A protein surface that mixes greasy side chains with charged and polar ones sets a binder two tasks: cover the nonpolar atoms closely, and avoid burying polar groups without a partner. Our example is a PemK/MazF family toxin from a type II toxin-antitoxin system of Spirochaetales, and the binder is a nanobody. Every structure and every shift in binding described here comes from computation, not from experiment.

The target sequence, possibly one domain of the protein: MPKKQTFLSDAEKTPSGAKKRHLRIIITDPDNDQNQVIVSVTTLRYPSQDKSCVLLPGEHPFIKEKSIVDFKRTTVMSYIQIFNGIQKGLLIRKEDISDELLKRIQKAATKSKYISDEIKSMFVYF

The starting nanobody: QVQLQESGGGLVQAGGSLRLSCAASGHTFMIGKVGWFRQAPGKEREFVGAIITVLGSTSYADSVKDRFTISRDNAKNTVYLEMNNLKPEDTAVYYCAAANPFRLYIYGEEYFDYWGQGTQVTVSS

Structure prediction before any mutation:
């Protein structure tokens, strides 16, 4: 999938969390195995949350409150996983982020202590 | 909706080897992580190991490290647990479990969304 594309998916762990959807952002081009790095957005509610990449209302239509990129939930998905998830309605496509926001997220991801070295090796595909 | 089916369990002599399989069906495209757990009679279910399916990265409980190996065949939607140098204390029902890619951790059963029915492994002395 193109980087800058976004989608909603369910929050982890709550059986009633069907209404807890988080914005996910594709931040790399596909690697040779068609895998891409995905970051997650969550509302900023607690002082303990990682504020290395803060997002403000208006930077994306889904961001209604001051938010952060939650780098602890950074993951990898294949093209087939993303495509099929969207086709089956399990992932809900949302508006792309701007180039400027993508670059800000990529810079913060490079510095994050919460992203494994294995995932960081994919940042050559920014 | 994901369905998981374990296979490959059975009776084996101490020191022997066994390979378990975990075959996934349904919405397998939403599986990001597969874990193996085991439950011996009268004990709580415990973490054995897990794999991040897209990357192939693995982690293991200390008790099985260097004896057990998890691998995957993504084309078959199947994850394997290769168990070597088996001991009587490895006797348990073995379960595979799957989680979506966004789950934070892999070491506790509460972080897995889908579960197989289990397969019995019995290691005799």

Residues are numbered sequentially along each chain, without an antibody numbering scheme. At the start, the binder's CDR1 loop lies against the target's Q81, N84, G85, K88 and L90. CDR2 meets the target's N35, V76 and E118, while CDR3 reaches residues including E12, R24, R73 and M77. We compare each mutant with the template, meaning the best design so far, and carry its swaps forward only if it improves on that template.

We begin with two swaps in CDR2, T to I at position 53 and V to P at position 54. The modelled interaction gets stronger. T53 has no stable contact, whereas I53 grazes the target's V76, and P54 rests on V76 where V54 rested on the target's N35. The binder also shifts: its L55 reaches the target's I119, P101 meets Q81, and the F102 backbone hydrogen-bonds to R24, while CDR1 lets go of G85 and L90. Proline restricts the backbone and offers a nonpolar ring, which plausibly suits a valine neighbour, but we cannot divide the credit between the swaps. This mutant becomes the template.

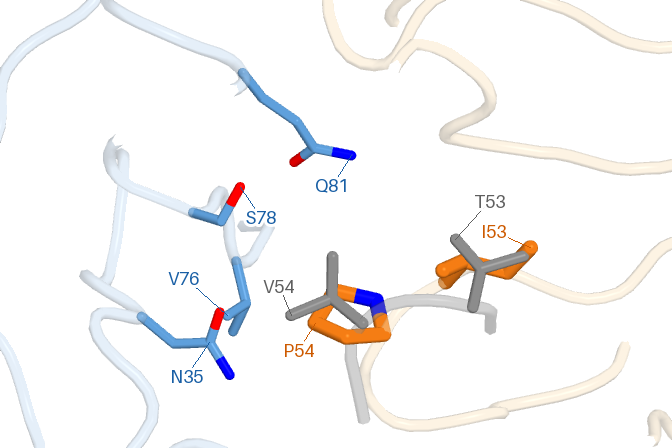
T to I at position 53 and V to P at position 54 near the target's N35, V76, S78 and Q81, with old side chains gray, new ones orange and target residues blue. In every panel, a dashed line is a polar contact in that particular model; the text goes by what most predictions agree on, which may be fewer bonds.

Now take I to F at position 31, in CDR1, with F to L at position 102, in CDR3. The modelled interaction is much weaker. Either residue at 31 only brushes the target's Q81. F102, however, spreads across the target's M77, Q81, G85, L90 and L91, and L102 keeps just M77 from that group, leaning on R24 without the backbone hydrogen bond. Leucine may be too small for this largely nonpolar patch, though the swap at 31 could share the blame.

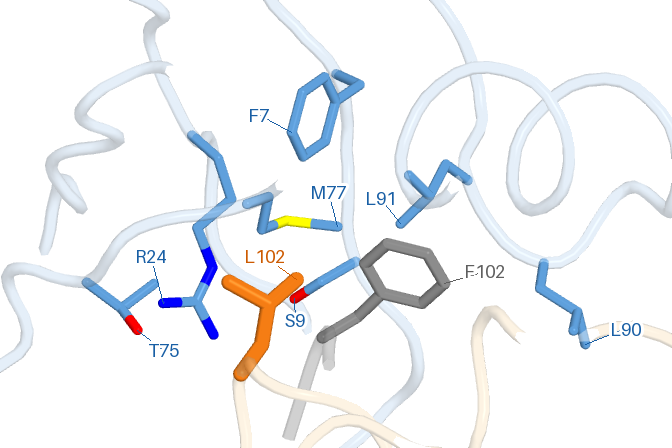
F to L at position 102, with the target's F7, S9, R24, T75, M77, L90 and L91.

Swapping G to N at position 32, in CDR1, weakens the modelled interaction. Glycine sits at the edge of the target's Q81, and asparagine adds only glancing contact with T75 and V76. The contacts offer no clear explanation, though the loop may depend on glycine's small size or backbone freedom.

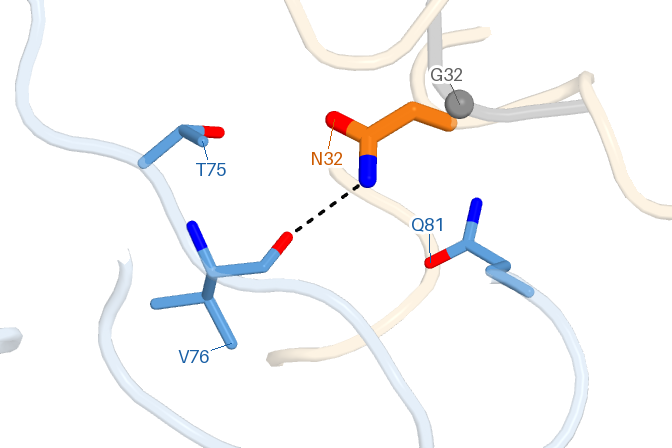
G to N at position 32, with the target's T75, V76 and Q81.

With F to I at position 102, the modelled interaction gets weaker. I102 lies against the target's E12 and R24, giving up the patch around M77, L90 and L91 as well as the backbone hydrogen bond to R24. This swap stands alone, so it shows that phenylalanine matters here. We can infer that a broad, flat ring covers the patch in a way that neither branched aliphatic side chain does.

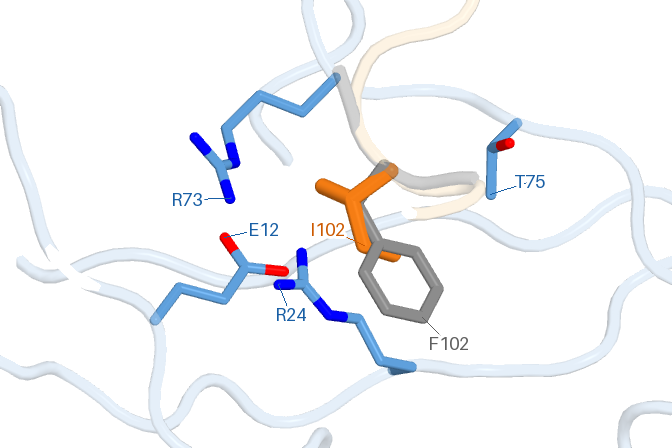
F to I at position 102, with the old binder overlaid on the new pose and the target's E12, R24, R73 and T75 drawn.

The next mutant combines I to Y at position 31 with L to I at position 55, in CDR2, and the modelled interaction becomes far weaker. Y31, like I31, hardly meets the target's Q81. L55 lies against the target's V76, E118 and I119, while I55 loses E118. Isoleucine branches closer to the backbone and may fit less well, but an aromatic ring at 31 could also be costly.

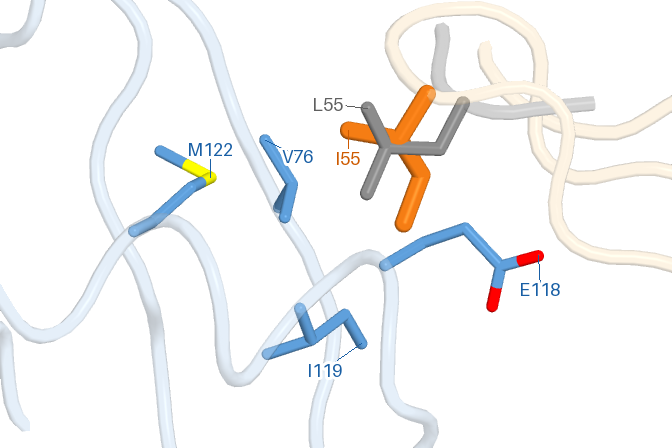
L to I at position 55, with the target's V76, E118, I119 and M122.

Consider L to W at position 55 together with E to W at position 110, in CDR3. The modelled interaction weakens sharply. Position 110 has no lasting contact before or after. W55 keeps leucine's partners and adds the target's M122, but the pose moves, and the binder's F102 loses both its contact with Q81 and its hydrogen bond to R24. The bulky indole may displace the binder, although neither swap is isolated. Notice that a side chain can touch more while the design fares worse.

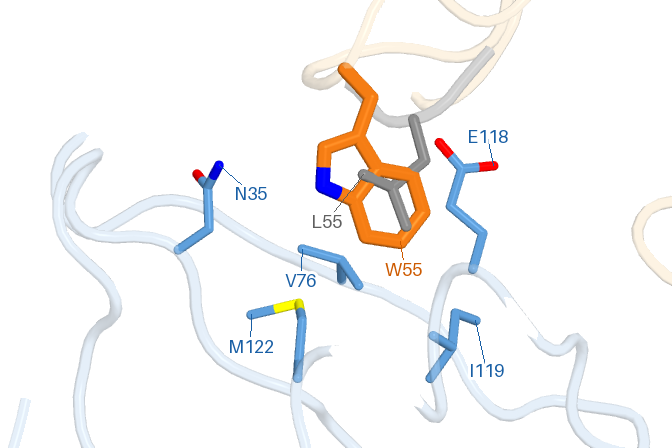
L to W at position 55, with the target's N35, V76, E118, I119 and M122.

For G to Y at position 32, the result is a weaker modelled interaction. The tyrosine skims the target's T75 and V76 in place of glycine's light touch on Q81. The binder's I31 gains a backbone hydrogen bond to Q81, but F102 and L104 lose their respective hydrogen bond and contact with the target's R24. Added bulk in CDR1 seems to disturb CDR3.

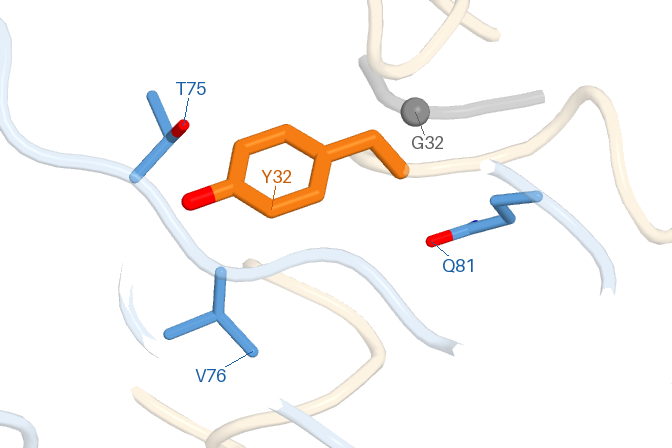
G to Y at position 32, with the target's T75, V76 and Q81.

Pairing G to L at position 32 with L to F at position 104, in CDR3, makes the modelled interaction weaker. L32 only grazes the target's T75, V76 and Q81. L104 nestles among the target's E12, H22, R24 and R73, with a backbone hydrogen bond to E12. F104 keeps that bond and adds one to R73, trading close contact with E12 and R24 for S40 and T42. Meanwhile the binder's P54 leaves V76 and L55 leaves I119. Since other replacements of G32 hurt on their own, we cannot conclude that F104 is harmful.

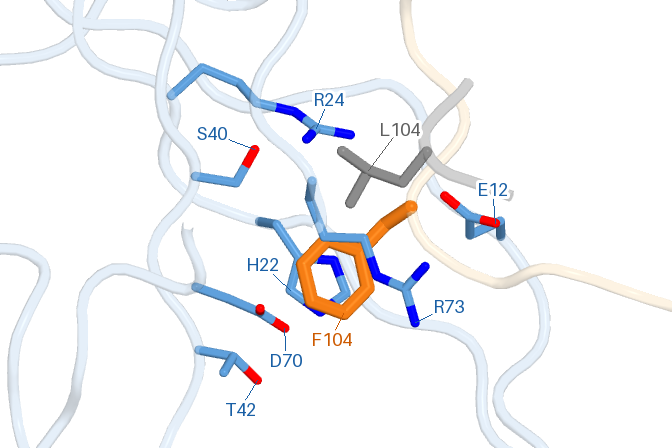
L to F at position 104, with the target's E12, H22, R24, S40, T42, D70 and R73.

Changing Y to Q at position 105, in CDR3, leaves the modelled interaction about the same. The tyrosine covers the target's E12, T14, P15 and R73, and the glutamine holds on to none of them. The pose shifts, however, and the binder's F29 regains the target's G85 and L90. Such gains may offset the losses. The template keeps Y105.

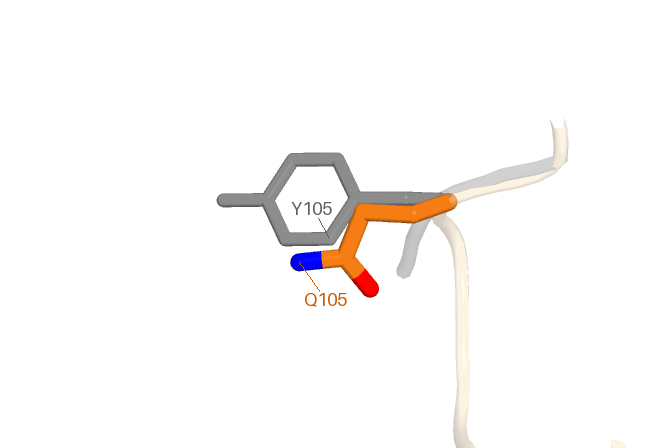
Y to Q at position 105, with the old binder overlaid on the new pose and no target residue near enough to be drawn.

Next is I to T at position 52, in CDR2, and the modelled interaction strengthens. I52 just reaches the target's T75, while T52 has no persistent contact. Hydrogen bonds appear from the binder's I31 backbone to the target's Q81 and from its S57 to E118. A smaller, more polar residue may let the loops settle, but the I31 bond also occurs in mutants that fare worse, so it cannot be the whole explanation. T52 joins the template.

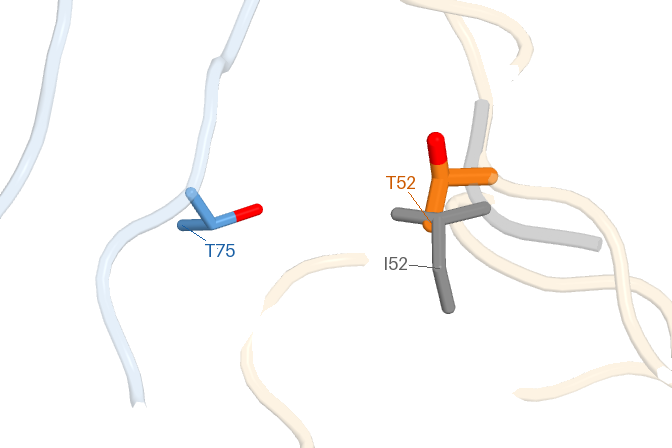
I to T at position 52, with the target's T75.

After H to E at position 27, in CDR1, the modelled interaction is essentially unchanged. The histidine brushes the target's K88, and the glutamate forms a salt bridge with it, while the bond from the binder's S57 to E118 disappears. Salt bridges often yield little because both charges are already well served by water, which may be the case here. H27 stays.

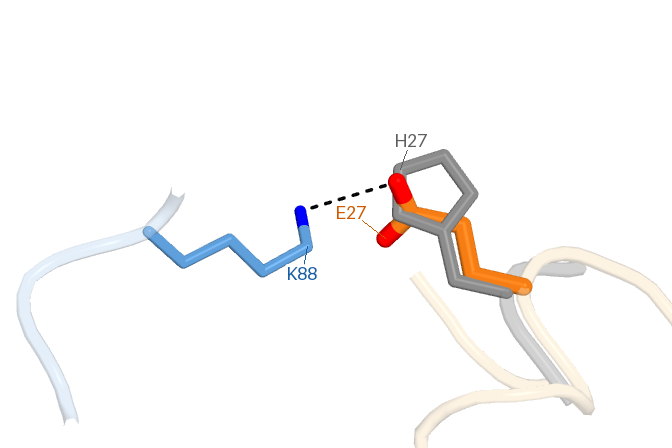
H to E at position 27, with the target's K88.

The swap of N to S at position 100, in CDR3, gives a stronger modelled interaction. N100 lightly touches the target's L90, and S100 makes no regular contact. Around it, the binder's M30 moves from the target's N84 and K88 onto L90, P54 gains S78, and L104 exchanges R73 for S40. Removing an amide from beside a leucine may make way for the better-matched methionine. S100 is carried into the template.

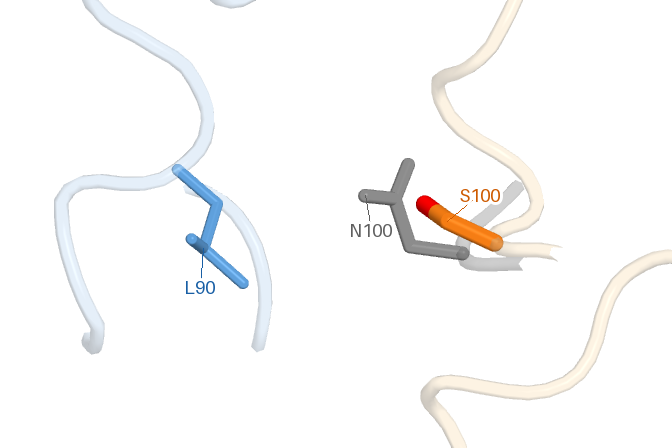
N to S at position 100, with the target's L90.

Y to L at position 107, in CDR3, makes no appreciable difference to the modelled interaction. Y107 rests on the target's P15 and hydrogen-bonds to R73, whereas L107 retains only a faint contact with P15. These contacts apparently contribute little, and the template remains as it is.

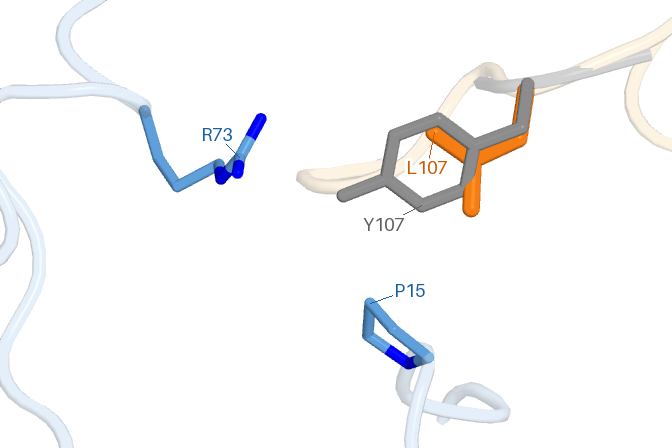
Y to L at position 107, with the target's P15 and R73.

With L to V at position 55, the modelled interaction gets much weaker. The shorter valine still meets the target's V76 and E118 but misses I119. Its neighbours suffer too: the binder's I53 loses a backbone hydrogen bond to the target's Q81, and P54 comes away from M77 and S78. Leucine's length and shape probably seat the whole loop, a reading consistent with the isoleucine and tryptophan mutants.

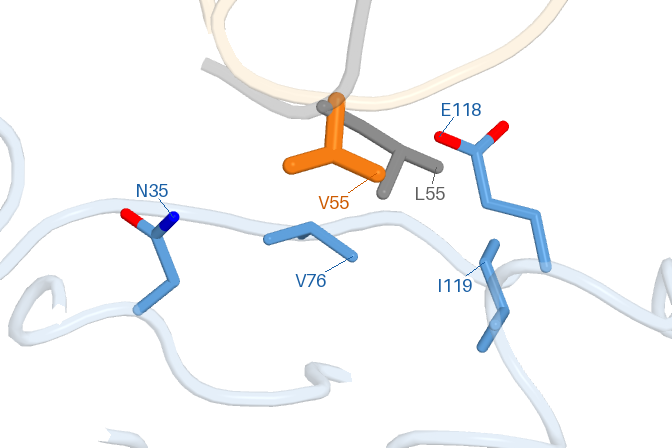
L to V at position 55, with the target's N35, V76, E118 and I119.

Swapping G to R at position 32 leaves the modelled interaction far weaker. Unlike glycine, arginine presses against the target's T75, but the binder's I53 loses its hydrogen bond to Q81 and P54 loses M77 and S78. Amide, aromatic, aliphatic and charged replacements all appear in poorer mutants, which suggests that the trouble is having a sizeable side chain here at all.

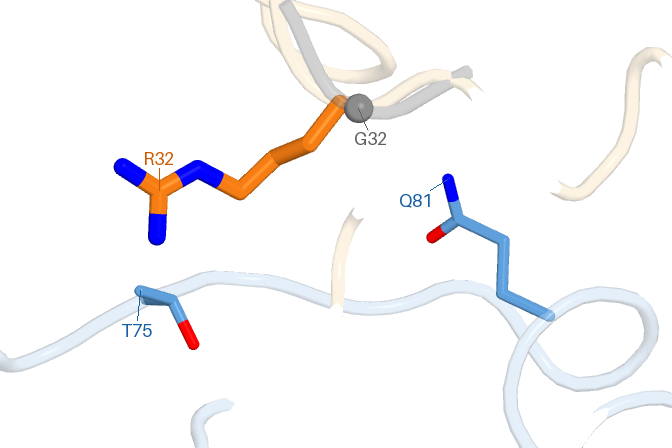
G to R at position 32, with the target's T75 and Q81.

The best design overall carries I to T at position 52, T to I at position 53, V to P at position 54 and N to S at position 100. Its modelled interaction is much stronger than that of the starting nanobody, and its interface is predicted with confidence.

Its sequence: QVQLQESGGGLVQAGGSLRLSCAASGHTFMIGKVGWFRQAPGKEREFVGAITIPLGSTSYADSVKDRFTISRDNAKNTVYLEMNNLKPEDTAVYYCAAASPFRLYIYGEEYFDYWGQGTQVTVSS

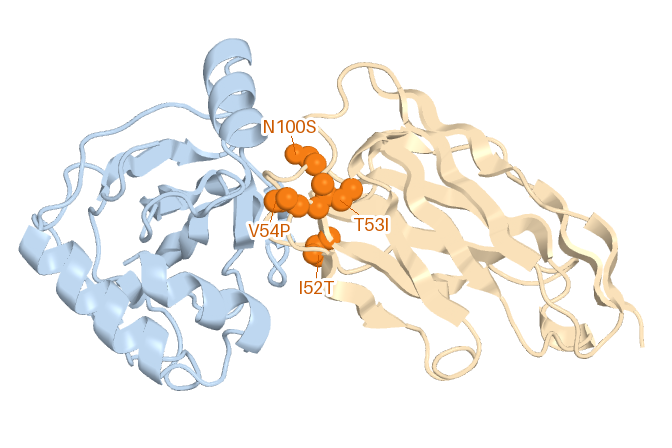
The whole final complex, with the target pale blue, the binder pale orange and the side chains that differ from the start as orange spheres.

What does this target want? The predictions favor nonpolar side chains of the proper shape at two anchors: phenylalanine at binder position 102, over the target's M77, L90 and L91, and leucine at 55, against V76, E118 and I119. They favor I53 and P54 as a pair, with the proline along the target's V76 to S78 strand, and small polar residues at 52 and 100, which seem to help indirectly. In the favored model, the binder's backbone hydrogen-bonds to the target's Q81, R24 and E12, and L104 sits among E12, H22, R24 and S40. The tyrosines at 105 and 107 each appear replaceable, and a salt bridge from position 27 brings no predicted gain. The predictions argue against replacing glycine at 32, putting an aliphatic residue at 102, or shortening leucine at 55. Other shapes at 55 and aromatic rings at 31 also deserve caution, although they are tested only alongside other swaps.